Biochemist: The target is a Phage-Barnase-EndoU-ColicinE5/D-RelE like nuclease 2 domain-containing protein, possibly just one domain of it. Where does the minibinder sit?

Target: MLFVDYEGRNIRLSEERWKHIQERHPETVGKEKFIEETISMPDFIQEGNKGELIAIRKYKKTPITENKYFVVVYKLQKTDGFLITSYFTRRPSFRRKLIWKK

Starting binder: NNNVSSSTQRTVSRNLRKIDRMLDRLERLIEKRARKGGASRRRVDEDIDAAADELHLALDALFNDVHDHGATRSQMRELRSLMRQFARLQDRS

Here is the predicted structure of the unmutated complex.
Amino acid sequence: MLFVDYEGRNIRLSEERWKHIQERHPETVGKEKFIEETISMPDFIQEGNKGELIAIRKYKKTPITENKYFVVVYKLQKTDGFLITSYFTRRPSFRRKLIWKK
Amino acid sequence: NNNVSSSTQRTVSRNLRKIDRMLDRLERLIEKRARKGGASRRRVDEDIDAAADELHLALDALFNDVHDHGATRSQMRELRSLMRQFARLQDRS
Repeated sequence: MLFVDYEGRNIRLSEERWKHIQERHPETVGKEKFIEETISMPDFIQEGNKGELIAIRKYKKTPITENKYFVVVYKLQKTDGFLITSYFTRRPSFRRKLIWKK
Repeated sequence: NNNVSSSTQRTVSRNLRKIDRMLDRLERLIEKRARKGGASRRRVDEDIDAAADELHLALDALFNDVHDHGATRSQMRELRSLMRQFARLQDRS
């Protein structure tokens, strides 16, 4: 699968990686649209400890009632990148560096 | 896979120990919350949410590393055990 981030960069997700994400986060099964929307139109982006981009979008309705945030963690190579993980959460950490806001 | 290098095994072991310590901290935060009310409980809830979020990243990163580069059967068993422990703590939080 291929996604496009908020700055137009191509972000790859292999079938094997997607299988592992769904195994660890069963609520993401069939929710590729949340990945697409969050990575292209995040509410904000944080920087992870190893330079990851952490795209976060708040939703009115989600598969898990209290978990209103969707998180997409990805890493850039030169002009493209790859998705690391994604999941629904009740509240993401706000202790990370904010590098972009809608 | 039987051909896991010593360097890879040491890295995986180090990350397993780090995650174990992170889980210990998360458990202590959950226990602390039980003793708090009002604004103090809300602050502990913020600490819990942050600790859980860091565990998500650490567990997912290690899971990817072991599938990309391998780990011993014992290390895989330990990783799955830590993942189950995290799930149980999240249910309590």

Structural biologist: Mainly through its second helix, it covers an arginine-rich site: the target's helical R17, H20 and R24, strand residues V73, I84, T85 and Y87, and loop residues H25 and R90 to R96. All structures and changes in binding here are computed predictions, unconfirmed by measurement.

Biochemist: Each variant builds on the best design so far, the incumbent, and swaps are always in the binder. What about F to W at position 63 with N to D at position 64?

Structural biologist: F63 lies against target H20 and R24, while N64 hydrogen-bonds to target R17 and the I84 backbone. The pair is predicted to impair binding. D64 forms a salt bridge with R17 but loses the backbone bond, W63 leaves H20, and binder D68 loses its R17 bridge. Either swap could be responsible.

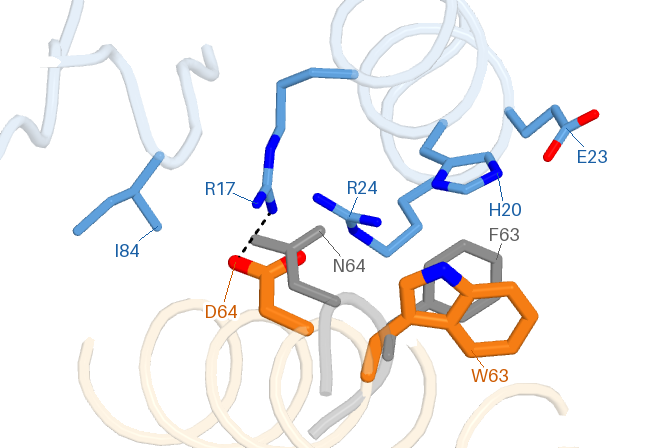
F to W at position 63 and N to D at position 64, old side chains gray and new orange, with target R17, H20, R24 and I84 blue. These views use one predicted model apiece and draw its polar contacts as dashes; the text counts only contacts that most of the models share.

Biochemist: And E to N at position 54?

Structural biologist: E54 forms a salt bridge with target R96. Predicted affinity increases, making this the incumbent. N54 hydrogen-bonds to the same arginine, so a neutral partner apparently suffices, though the contacts don't explain the gain.

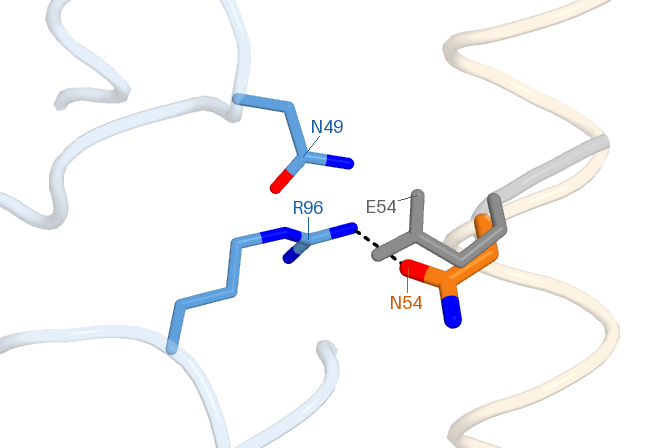
E to N at position 54, with target N49 and R96.

Biochemist: What does N to W at position 64 do?

Structural biologist: N64 engages target R17 and the I84 backbone. The swap is expected to hurt. Tryptophan keeps the backbone bond and rests on target R17 and H20, but binder D60 and F63 lose packing against target R24, suggesting that its bulk disturbs its neighbors.

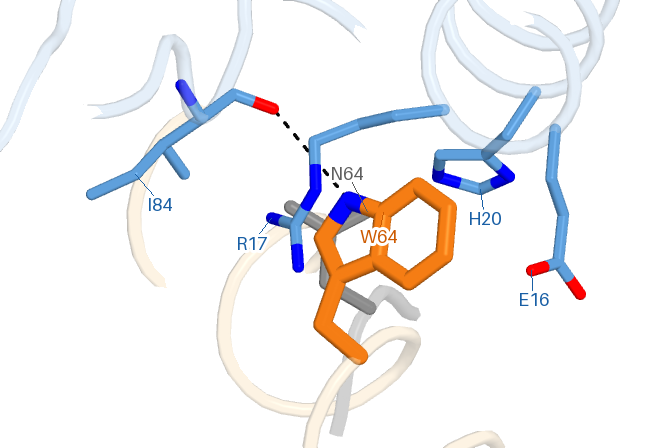
N to W at position 64, with target R17, H20 and I84.

Biochemist: How about I to Y at position 48 with H to Q at position 56?

Structural biologist: I48 grazes target R90, and H56 leans on target Y87. Predicted affinity increases greatly, and both swaps carry forward. Y48 has no stable target contact, while Q56 touches target H25 as well as Y87. The flexible amide may fit better there, but neither swap is assessed alone.

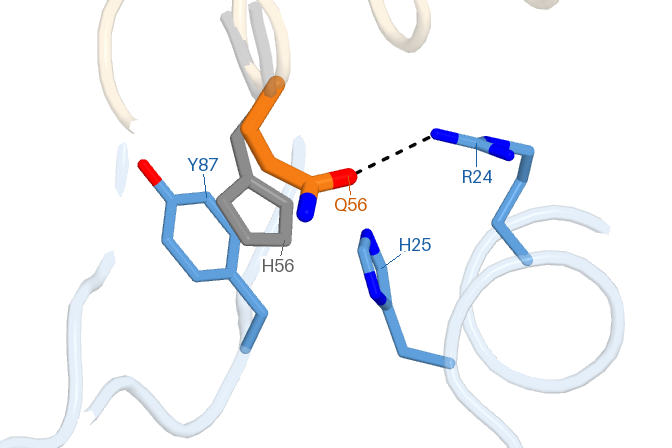
H to Q at position 56, with target R24, H25 and Y87.

Biochemist: And L to W at position 59?

Structural biologist: L59 only brushes target R24. This variant is predicted to impair binding. The large ring finds no lasting partner on the target, and the contacts leave the penalty unexplained.

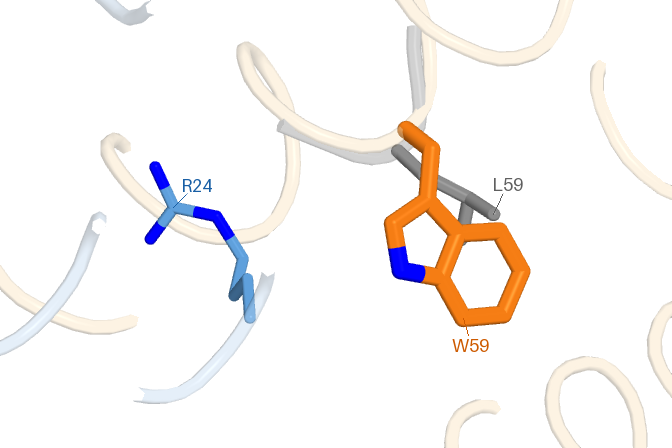
L to W at position 59, with target R24.

Biochemist: What about A to T at position 50 with N to Q at position 64?

Structural biologist: A50 touches target R95; N64 meets target R17 and bonds to the I84 backbone. Predicted affinity decreases sharply. T50 adds contact with target S93, while Q64 stays against R17 but loses the backbone bond. Its extra methylene may misplace the amide, although T50 could contribute.

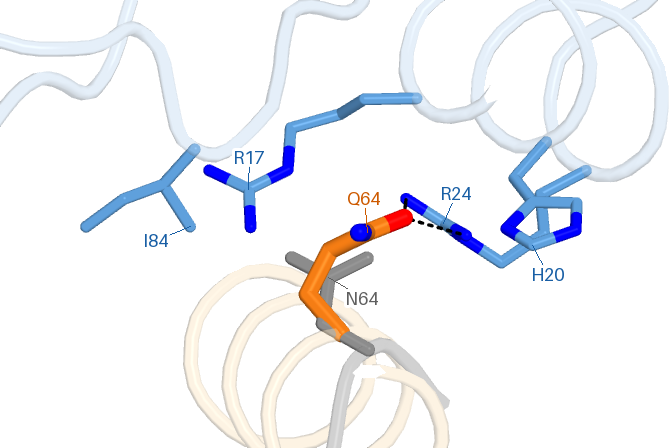
N to Q at position 64, with target R17 and I84.

Biochemist: And D to H at position 60?

Structural biologist: D60 bridges to target R24 and hydrogen-bonds to target H25 and T85. The swap is expected to hurt badly. The model cannot place this variant reliably, so its contacts are unknown. Presumably a larger, mostly neutral ring cannot replace the carboxylate in that polar network.

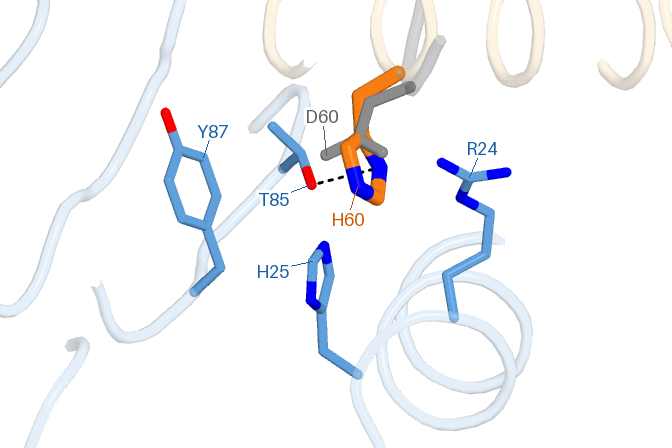
D to H at position 60, with target R24, H25 and T85.

Biochemist: What happens with L to F at position 57?

Structural biologist: In the incumbent, L57 sits against target Y87. Phenylalanine is predicted to impair binding severely. It contacts target E52 and V73 instead, perhaps because the rigid ring cannot fit where leucine does.

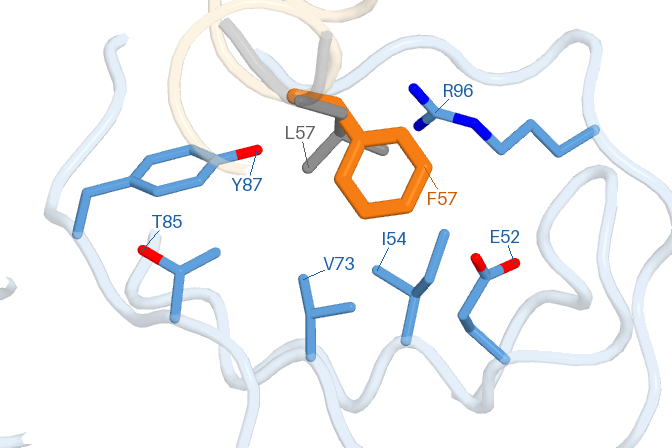
L to F at position 57, with target E52, V73 and Y87.

Biochemist: And D to Q at position 53?

Structural biologist: On the target, D53 hydrogen-bonds to Y87 and the S93 backbone, touches P92 and bridges to R96. The swap is predicted to improve binding and joins the incumbent. Q53 keeps the S93 bond and trades the other partners for a hydrogen bond to target Q46, plausibly through longer reach. New salt bridges may also help, from binder E46 to target R95 and binder R80 to target E23.

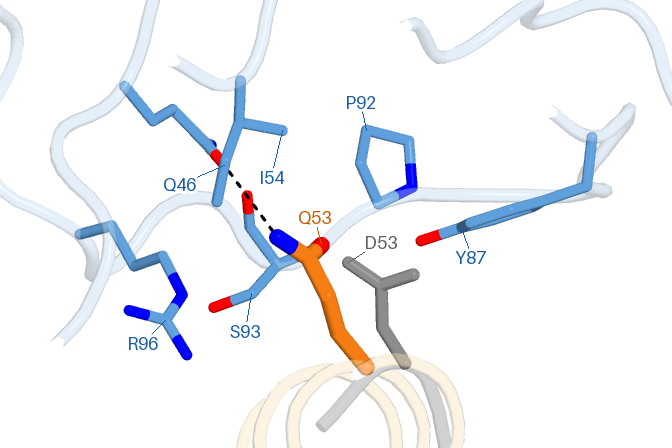
D to Q at position 53, with target Q46, Y87, S93 and R96.

Biochemist: What about E to A at position 46?

Structural biologist: Binder E46 makes that bridge to target R95. Predicted affinity is essentially unchanged, so the incumbent stays. Alanine hardly reaches R95, suggesting the bridge is dispensable, perhaps because binder D47 also pairs with that arginine.

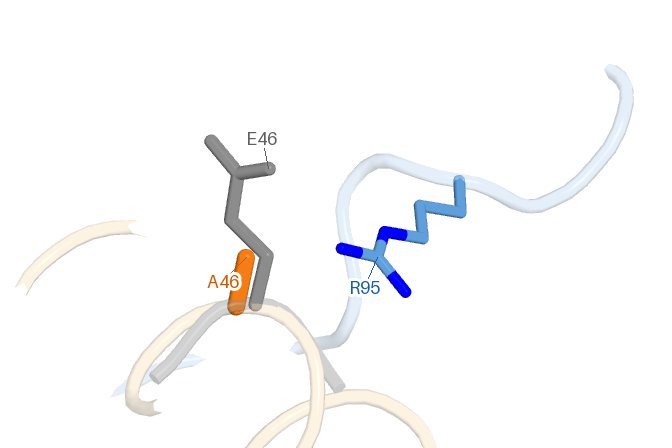
E to A at position 46, with target R95.

Biochemist: How about Q to E at position 53 with Q to K at position 56?

Structural biologist: Q53 bonds to target Q46 and S93, and Q56 rests on target Y87. Predicted affinity decreases steeply. E53 exchanges Q46 for contacts including target Y87 and R96, K56 adds target H25, and binder R80 loses its bridge. Lysine may be unwelcome on so basic a surface, but the two effects cannot be separated.

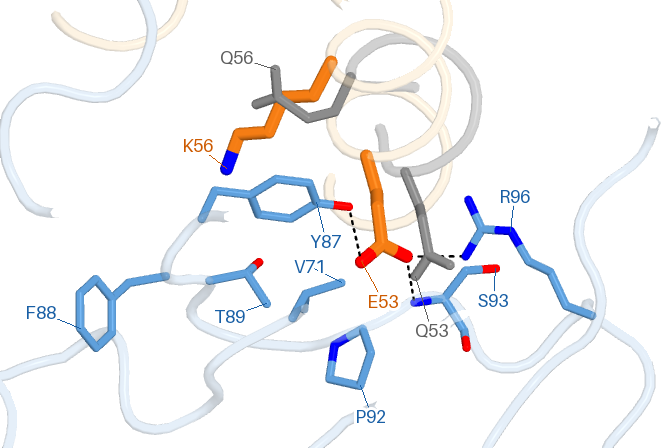
Q to E at position 53 and Q to K at position 56, with target Y87, P92, S93 and R96.

Biochemist: And L to V at position 59?

Structural biologist: L59 skims target R24. Predicted binding holds level, and leucine stays. Valine makes no persistent target contact, so that glancing touch probably contributes little.

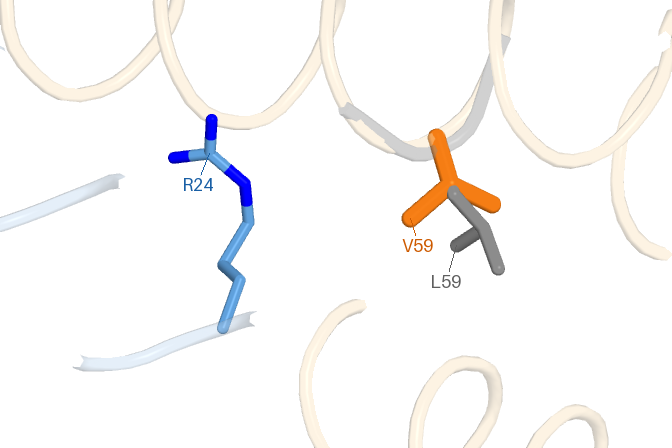
L to V at position 59, with target R24.

Biochemist: What does A to Q at position 50 do?

Structural biologist: A50 now only grazes target S93 and R95. The swap is expected to make little difference and is not kept. Glutamine lies against both and hydrogen-bonds to R95, but ordering a flexible side chain may offset that gain.

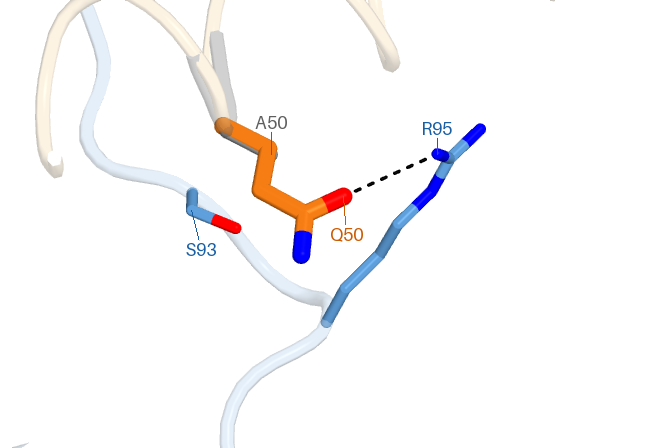
A to Q at position 50, with target S93 and R95.

Biochemist: And M to S at position 83?

Structural biologist: M83 reaches from the binder's third helix to target R24. Predicted affinity stays about the same, leaving the incumbent in place. Serine loses that contact, and binder F63 loses packing against target H20 and E23, so these contacts seem to tolerate some loosening.

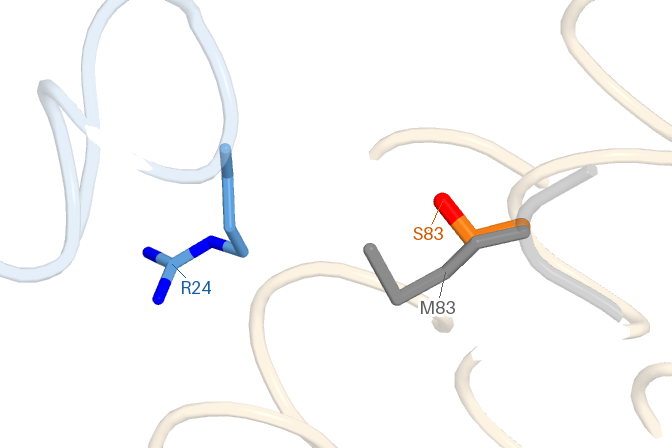
M to S at position 83, with target R24.

Biochemist: What about N to W at position 64 in this incumbent?

Structural biologist: N64 still meets target R17 and the I84 backbone. The swap is again predicted to impair binding. Tryptophan keeps the backbone bond and spreads over target R17, H20, I21, I84 and T85, yet binder D68 and R80 lose their salt bridges. The added packing apparently fails to repay the disruption.

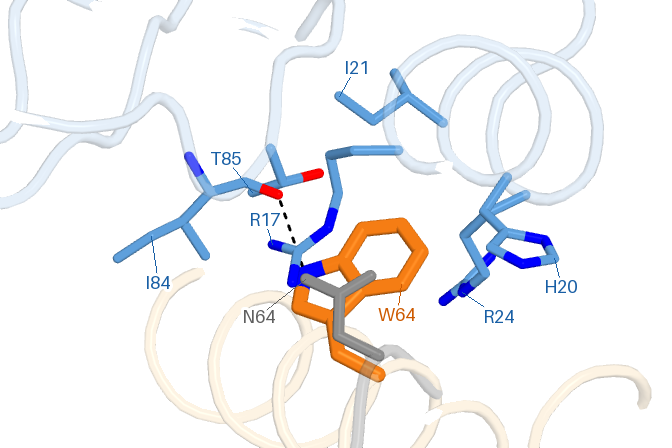
N to W at position 64, with target R17, H20, I21, I84 and T85.

Biochemist: And A to I at position 50?

Structural biologist: A50 has only light contact with target S93 and R95. No real change in binding is predicted, so alanine remains. Isoleucine presses against target S93 and R96 while binder Q53 loses its S93 packing, possibly an even trade.

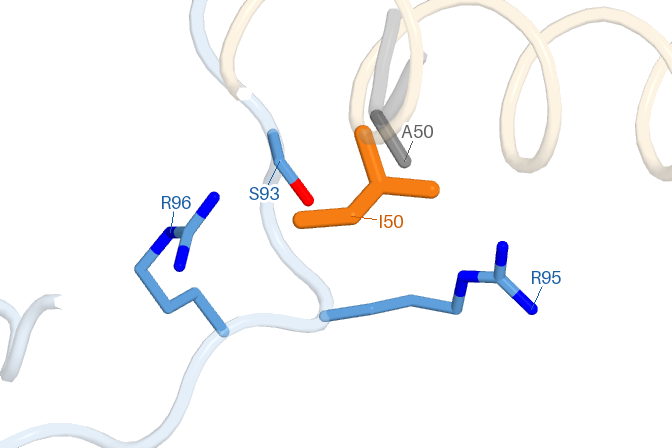
A to I at position 50, with target S93, R95 and R96.

Biochemist: How about D to Q at position 49 with Q to L at position 56?

Structural biologist: D49 forms a salt bridge with target R91, and Q56 touches target Y87. Together the swaps are expected to hurt. Q49 loses the bridge, though binder D45 picks it up, and L56 contacts target H25 and Y87. The cost could come from lost charge at 49, lost polarity at 56, or both.

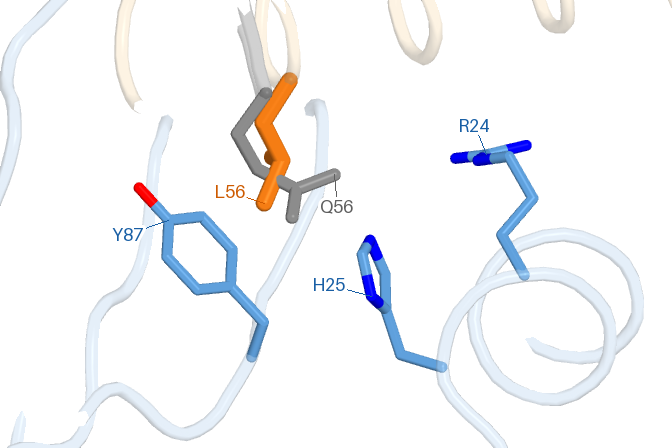
Q to L at position 56, with target R24, H25 and Y87.

Biochemist: And A to M at position 50?

Structural biologist: A50 sits just within reach of target S93 and R95. Predicted affinity is about level, and the incumbent stands. Methionine covers both plus target R96, but binder E46 loses its bridge and binder Q53 its S93 packing, so the changes may cancel.

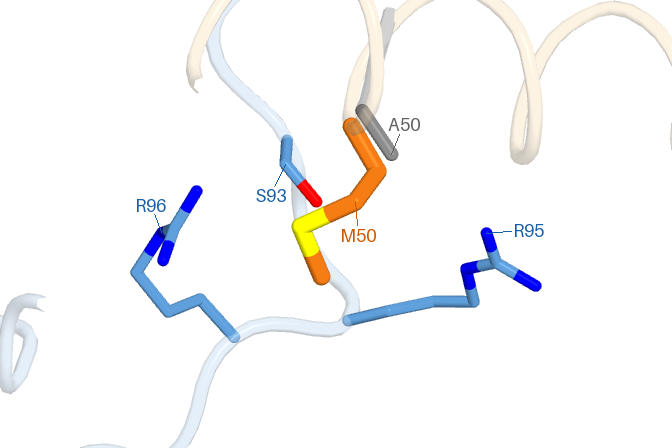
A to M at position 50, with target S93, R95 and R96.

Biochemist: Which design comes out best overall?

Structural biologist: The one combining I to Y at position 48, D to Q at position 53, E to N at position 54 and H to Q at position 56. Its interface is modelled confidently, and its predicted binding is far better than the starting binder's.

Final binder: NNNVSSSTQRTVSRNLRKIDRMLDRLERLIEKRARKGGASRRRVDEDYDAAAQNLQLALDALFNDVHDHGATRSQMRELRSLMRQFARLQDRS

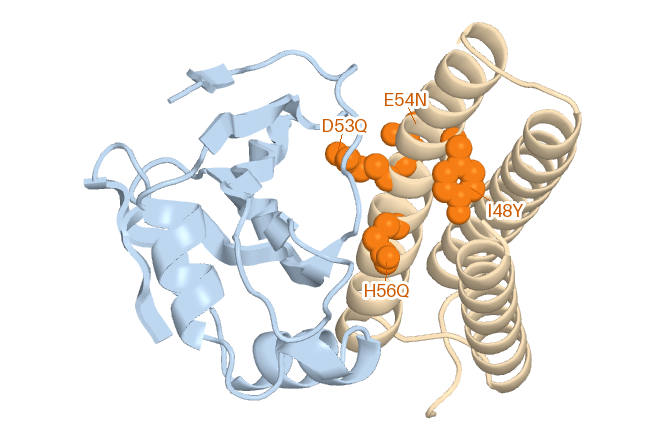
The whole final complex, target pale blue and binder pale orange, with side chains that differ from the start as orange spheres.

Biochemist: So what does this target want from a binder?

Structural biologist: The predictions favor a helix anchored by D60, a carboxylate among target R24, H25 and T85; L57, an aliphatic side chain against target V73; and N64, a short amide bonded to the target's I84 backbone. Despite the site's positive charge, they prefer neutral amides at binder positions 53 and 54, facing target Q46, S93 and R96. Glutamine at 56 against target Y87, aspartate at 49 by target R91 and phenylalanine at 63 by target H20 also look suitable, though only paired swaps support them.

Binder positions 46, 50 and 83 tolerate the single swaps tried, without predicted gain. The predictions disfavor histidine at 60, phenylalanine at 57, tryptophan at 59 or 64, and glutamate at 53 combined with lysine at 56. At this site they reward well-placed polar groups over added bulk.